The target is serine/threonine/tyrosine-interacting protein A isoform X1, from Hyalella azteca.

Target sequence: MVPEIEWRYNMRRHMQEVYPGLYLGPLSAVCEAKLPELETAGITHVLCVRSDVEASVMRPKFPQLFTYMEVEMTESTPLSSVLPQSLAFISSCREGEGRCLVQGFSGACRSAAIAVAFIMFDMHIPAVEAVQKVAAHRFCLTITPELLEQLRQYDAEVTSAQRARPMTPSDDDPPAKKARI

Starting binder: MSEELREDIKDFAKLALELMEDGIKLTKKELILYFHYFVFEDPGNEGWDNEEVRREIEKKIKELREQQQ

This is the structural model for those sequences.
Amino acid sequence: MVPEIEWRYNMRRHMQEVYPGLYLGPLSAVCEAKLPELETAGITHVLCVRSDVEASVMRPKFPQLFTYMEVEMTESTPLSSVLPQSLAFISSCREGEGRCLVQGFSGACRSAAIAVAFIMFDMHIPAVEAVQKVAAHRFCLTITPELLEQLRQYDAEVTSAQRARPMTPSDDDPPAKKARI
Amino acid sequence: MSEELREDIKDFAKLALELMEDGIKLTKKELILYFHYFVFEDPGNEGWDNEEVRREIEKKIKELREQQQ
């Protein structure tokens, strides 16, 4: 795994663009001191990925500036239970030409898994390849083996659904999504 | 204490002070709990002394508050 930038330990406290229009970062990436950084990046949407324990300190701080969505996710929460609304939020943001920050407490595990899943969904690539793309821009991921296995299961589910419904792209329609394993 | 852990303590103290300015009060138990999530997001056995780390966080918070006077 090769980072695309020279990675320094303190960079984990900032957000990085890990995919066009998609940022991944920690709780501390969204604070008053970093509002210029968020403005320069053009952030419009913040997806807050947190457990109930984290929720009291990880709240939408700037609802006048950003469109927020909160997703409750613990170590025991199935990834499949949070992906539909998470991916829809990110997709809706990007279709409106906005830019979405996926925010976790550290931005390295649960939140990273959601960003990885979006890339798998959007590019039709396997979990391991999508992890490599995220890590190349944010080289501090700590996705657990349990979450990685759930990402691999998601890939199989997406691939099966795509093969069940043939699609033909046209000039005026969105491109058909390619299934990958 | 490693240099990375010292850096994490400093960064977390800044976050904790910001939370306090927003009206959030953190107990001693919550300080170390949220520090674990801050560093790992999915915490396990970190191999540090929680009481030593908590005291260093509190010390750094005090230092930062005095710098703001």

All structures and binding effects here are model predictions, and experiments could show something different.

The first candidate, E7→D/L15→M/Y34→F, alters the starting binder, our initial baseline. In helix 1, E7 pairs with target R12 and L15 contacts target L27. In helix 2, Y34 lies against target V53, V57 and F105, hydrogen-bonding to S56 and the V53 backbone. Once these substitutions are made, the binder is predicted to grip more loosely than the baseline. D7 and M15 keep their partners, but F34 loses its hydrogen bonds, and binder I24 leaves target V57 and R59. The missing hydroxyl is a plausible cause.

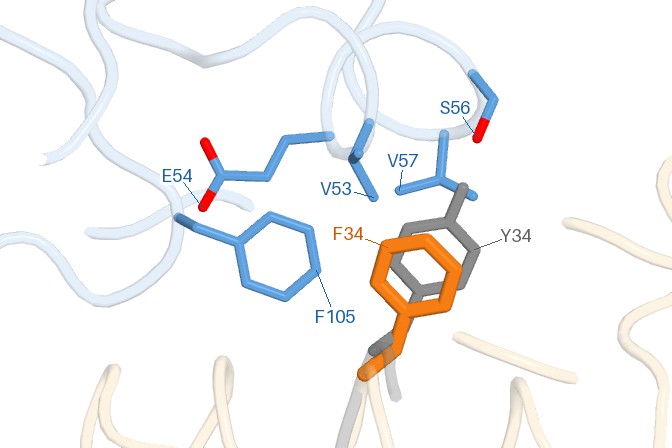
Y34→F beside target V53, S56, V57 and F105, with the old side chain gray, the new one orange and target residues blue. Only one of the repeated predictions is pictured each time, with dashes for its possible hydrogen bonds; the text counts only contacts that most of the models share.

Next comes L19→F/L26→V/Y34→V. Binder L19, in helix 1, rests on target V57, which loop residue L26 only grazes, while Y34 covers the V53/V57/F105 patch. With these substitutions, the binder is expected to bind far worse. No reliable pose emerges. Valine probably cannot span the surface that tyrosine covers, though F19 could also crowd V57.

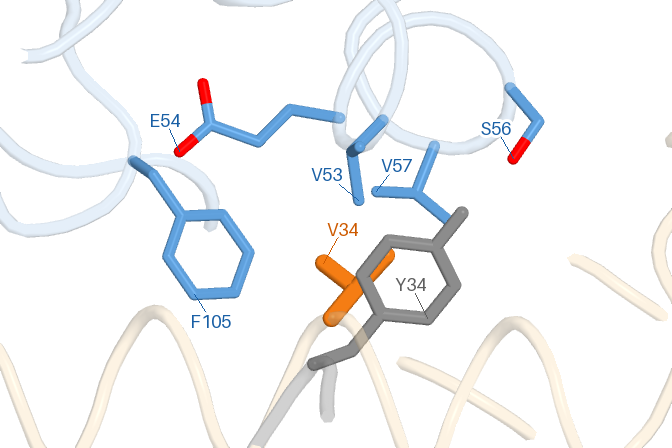
Y34→V with target V53, E54, S56, V57 and F105.

D22→L/Y37→L/E41→D touches three regions. Binder D22, in helix 1, pairs with target K61, and Y37, in helix 2, leans on target E54 and F105. Loop residue E41 reaches into the target's G104–S111 segment, hydrogen-bonding to its backbone and to S111. The variant shows poorer predicted binding. L22 has no lasting partner, L37 retains the old contacts, and D41 trades the hydrogen bonds for a salt bridge to target R110. Any of these changes could contribute.

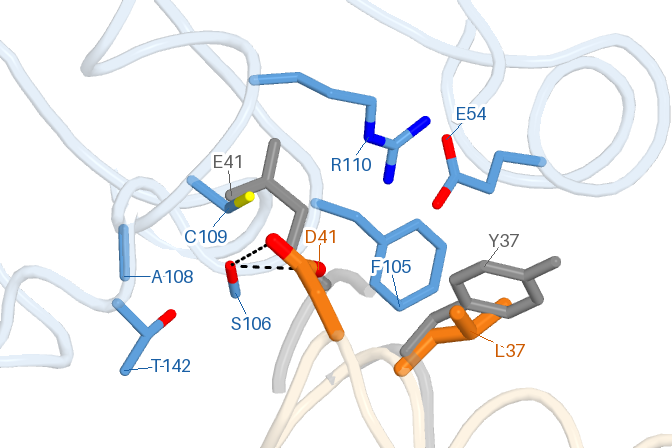
E41→D and Y37→L near target E54, F105, S106, C109 and R110.

In D22→G/L33→F/Y34→M, the binder gives up the K61-pairing aspartate and two helix 2 residues that contact target V53. Once these are replaced, its computed grip is far looser than the baseline's. The model cannot place it with confidence. Methionine has neither tyrosine's ring nor its hydroxyl, and glycine may weaken helix 1, so several explanations fit.

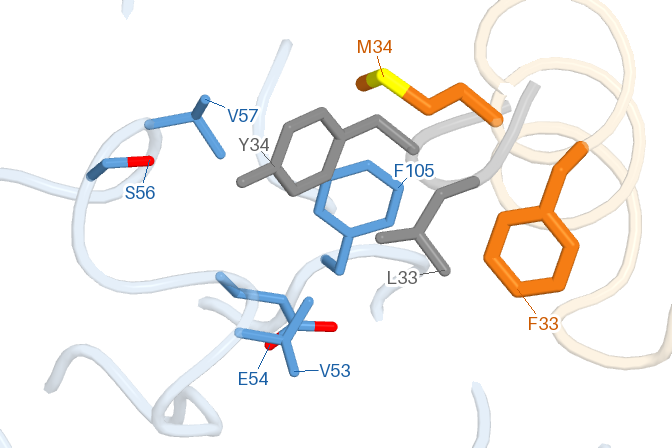
Y34→M and L33→F near target V53, S56, V57 and F105.

E41→D/D42→T changes adjacent binder loop residues. E41 occupies the target's G104–S111 segment, and D42 sits against target E75, acid beside acid. If both substitutions are made, the binder is predicted to bind better, and this becomes the baseline. D41 hydrogen-bonds to the backbone of target F105, S106, C109 and R110 and forms a salt bridge with R110, despite lying near E54. T42 only brushes E75, while binder P43 gains contact with E75 and Y37 with R110. Relief of charge repulsion likely helps, although neither substitution is tested alone.

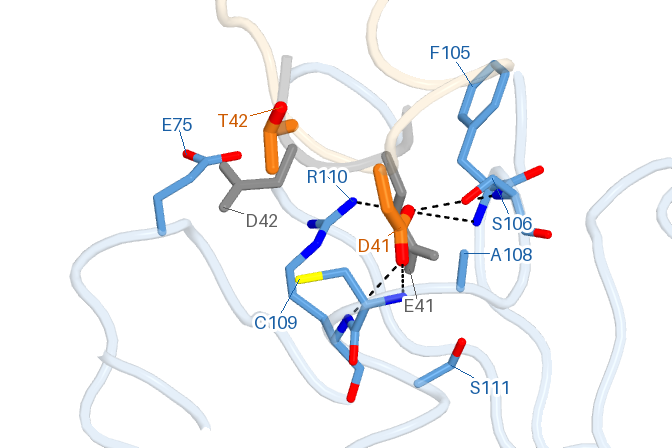
E41→D and D42→T with target E75, F105, S106, C109 and R110.

The new baseline receives E4→R/Y34→E/F40→L. Binder E4, in helix 1, touches target Y9, Y34 still covers its hydrophobic patch, and the backbone of F40, in helix 2, hydrogen-bonds to target T142. This variant shows far poorer predicted binding and has no dependable pose. A likely problem is placing a carboxylate against nonpolar side chains and near target E54.

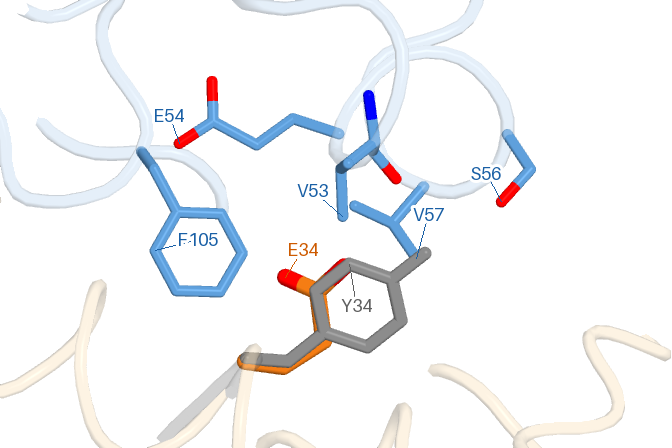
Y34→E among target V53, E54, S56, V57 and F105.

E4→V/F40→L/D41→F revisits the binder's contacts with target Y9 and T142 and replaces the aspartate held by the F105–R110 segment. Once these changes are made, the modelled grip is looser than the baseline's. The pose shifts: V4 still meets Y9, L40 only skims S106 and T142, and F41 leaves its site. A phenyl ring cannot replace a carboxylate's hydrogen bonds or salt bridge, which probably explains the movement.

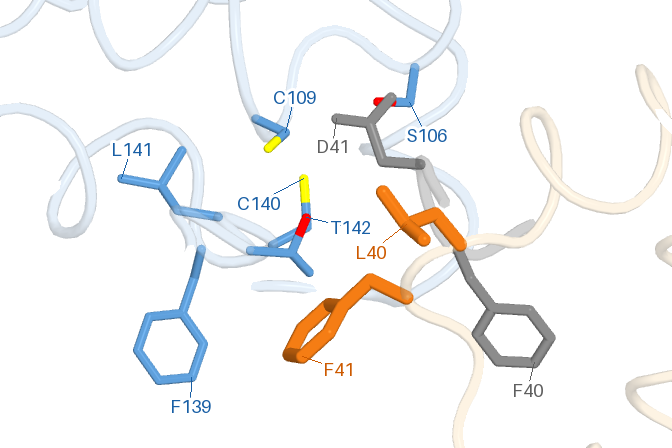
D41→F and F40→L near target S106, C109 and T142, with the old binder laid onto the new pose.

Now consider D22→A/Y37→R/F38→R. Binder D22 is only lightly touching target K61 in this baseline. In helix 2, Y37 contacts target V53, E54, F105 and R110, and F38 contacts R13 and F105. If these are substituted, the binder is expected to bind far worse. Its placement becomes uncertain. The arginines remove aromatic packing around F105 and may be repelled by target R13 and R110.

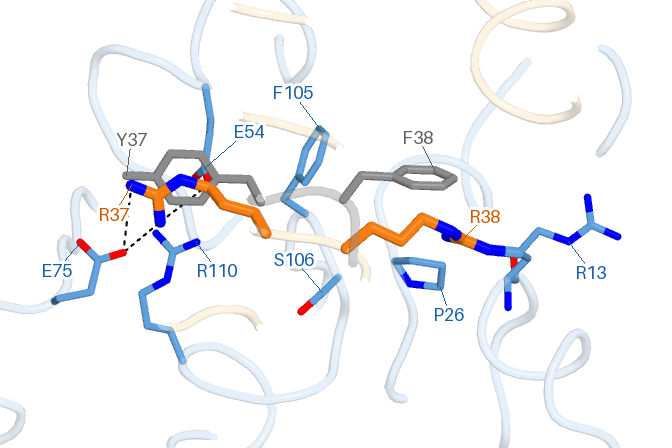
Y37→R and F38→R near target R13, E54, F105 and R110.

F40→Y/D41→E adds a hydroxyl to the binder residue whose backbone bonds to target T142 and lengthens the acid that pairs with R110. The variant shows essentially unchanged predicted binding, so the baseline stays. Y40 keeps the backbone bond and adds packing against T142. E41 loses the salt bridge but hydrogen-bonds along the target backbone from F105 to S111. Either acid appears to suit this site.

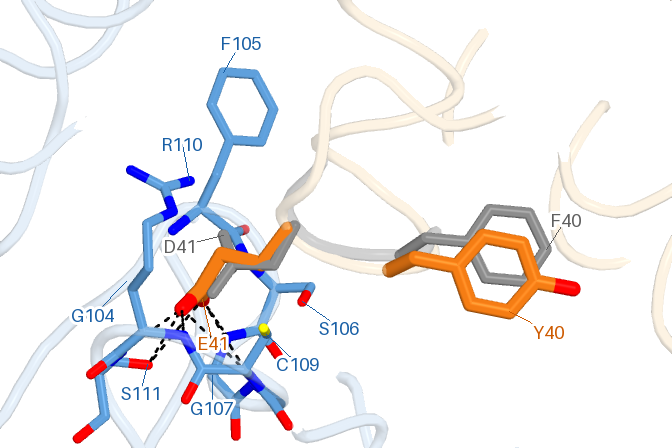
D41→E and F40→Y beside the target segment from G104 to S111.

In E7→S/D41→N/P43→F, binder E7 starts out touching target Y9 and pairing with R12, D41 sits in the F105–R110 segment, and loop residue P43 rests on target E75. Once all three are changed, the binder is predicted to hold on far more loosely. No trustworthy pose is found. Asparagine resembles aspartate in shape, so charge may matter at 41, but losing the R12 pairing or the rigid proline could also contribute.

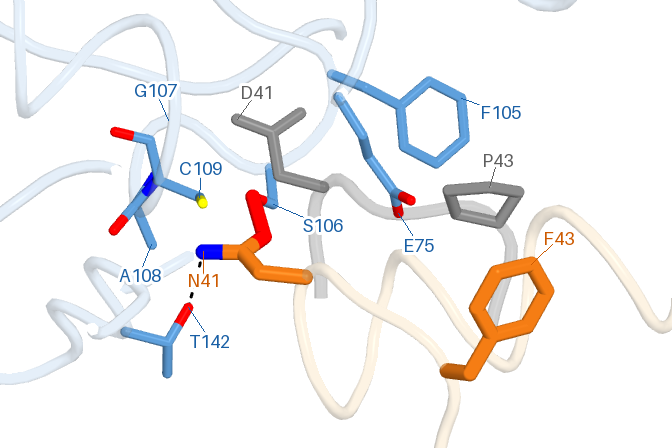
D41→N and P43→F near target E75, F105, S106 and C109.

D11→W/D41→I replaces two binder acids: D11, in helix 1, bridges to target R12 and R13, and D41 to R110. With both replaced, computed binding is far worse. The model settles on no convincing arrangement. Hydrophobic side chains presumably leave these arginines and the nearby backbone amides without suitable partners.

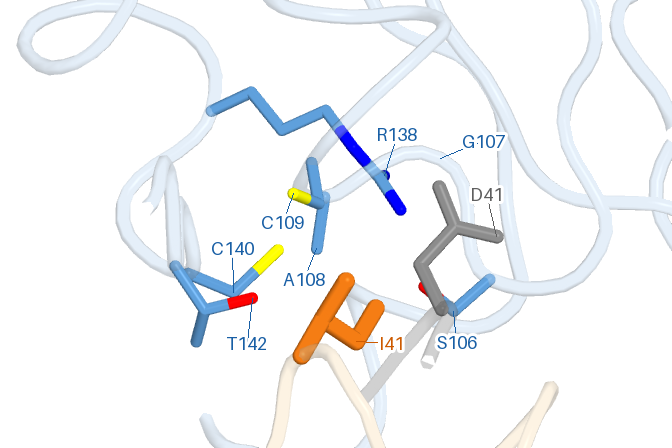
D41→I near target S106, G107, A108 and C109, with the variant laid onto the earlier design's pose.

The next candidate is E7→Q/L19→I/F38→H. Binder E7 contacts target Y9 and R12, L19 contacts V57, and F38 lies against R13 and F105. This variant shows better predicted binding and becomes the baseline. Q7 stays on Y9 and I19 on V57, while H38 keeps the ring contacts and hydrogen-bonds to R13. A ring that can accept a hydrogen bond plausibly suits this partly polar spot, though its effect is not isolated. The gain comes even though binder positions 7, 8 and 11 lose their salt bridges to R12.

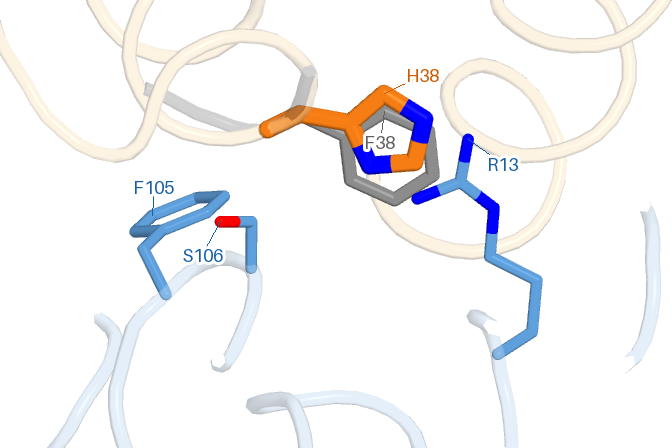
F38→H with target R13, F105 and S106.

E4→Y/Q7→M/H38→D alters two binder residues that touch target Y9, along with the histidine between R13 and F105. Once these substitutions are made, the expected grip is far looser than the baseline's. There is no credible pose to inspect. Aspartate could in principle pair with R13, but it offers F105 no ring, and the changes beside Y9 may add to the loss.

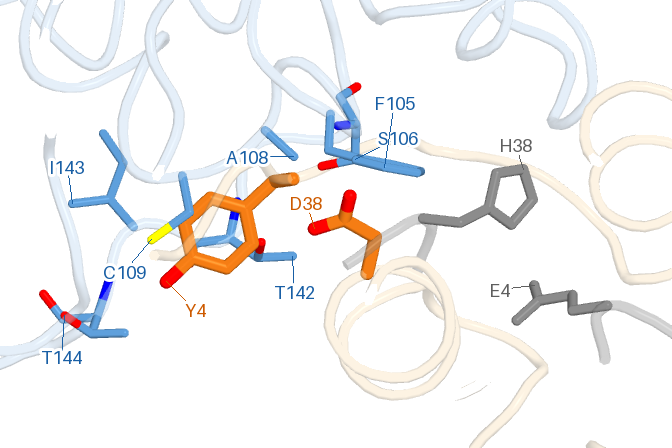
H38→D and E4→Y with target F105, S106, C109 and T142, the variant laid onto the earlier design's pose.

Q7→N/I19→L makes two conservative changes in helix 1, where Q7 touches target Y9 and I19 touches V57. If they are made, the binder is predicted to bind far worse. N7 has no persistent contact, binder D8 stops packing against Y9, and L19 now meets target L27. Leucine served at 19 in earlier baselines, so suspicion falls on the shorter N7, but the contacts do not fully explain so large a drop.

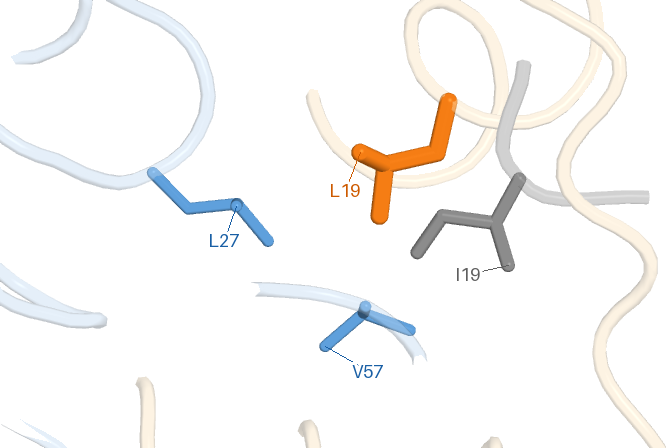
I19→L with target L27 and V57.

D22→K/P43→L reverses the charge of the binder residue paired with target K61 and replaces the proline resting on E75. The variant shows far poorer predicted binding, with no well-defined pose. Lysine would likely repel K61, and leucine may loosen the loop carrying D41.

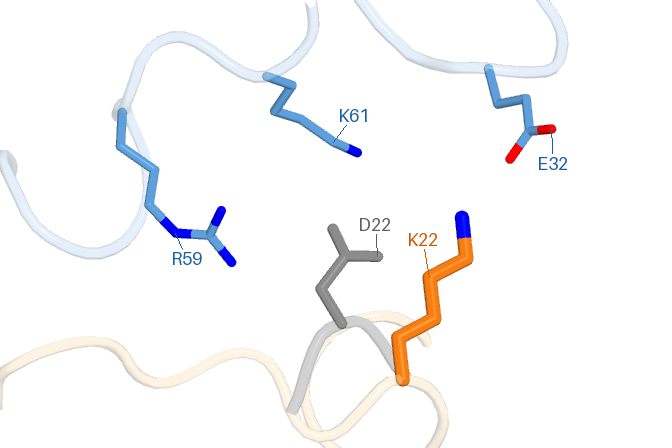
D22→K near target E32, R59 and K61, with the variant laid onto the earlier design's pose.

The best design overall carries E41→D/D42→T and E7→Q/L19→I/F38→H. It is predicted to bind better than the starting binder, with a confidently modelled interface.

Final binder: MSEELRQDIKDFAKLALEIMEDGIKLTKKELILYFHYHVFDTPGNEGWDNEEVRREIEKKIKELREQQQ

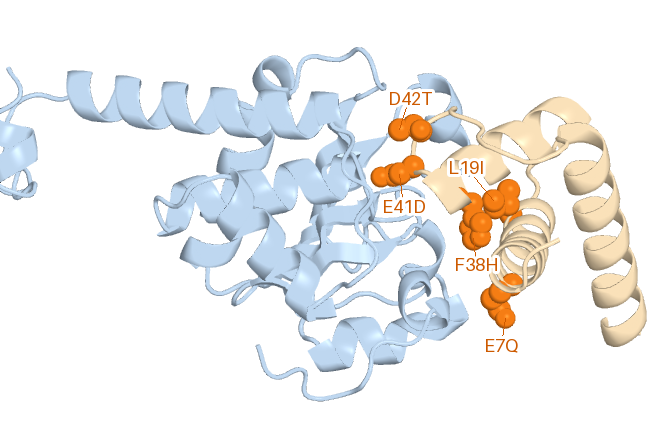
The final complex, with the target pale blue, the binder pale orange and side chains that differ from the start as orange spheres.

For this target, the predictions favor an acid, aspartate or glutamate, at binder position 41 to engage the backbone around target F105–R110. They favor tyrosine at 34, combining packing on V53, V57 and F105 with a hydrogen bond to the V53 backbone, and rings at 37 and 38, with histidine at 38 also bonding to R13. Along helix 1, the preferred design offers acids at 8 and 11 for target R13 and at 22 for K61, aliphatic side chains at 15 and 19 for L27 and V57, and glutamine at 7 to reach Y9. Beside target E75, it has neutral threonine at 42 and proline at 43.

The predictions argue against uncharged residues at 41, replacing Y34, losing the rings at 37 and 38, and placing like charges opposite target R13, K61, E75 or R110. Because every candidate combines substitutions, these preferences are inferences from the pattern as a whole.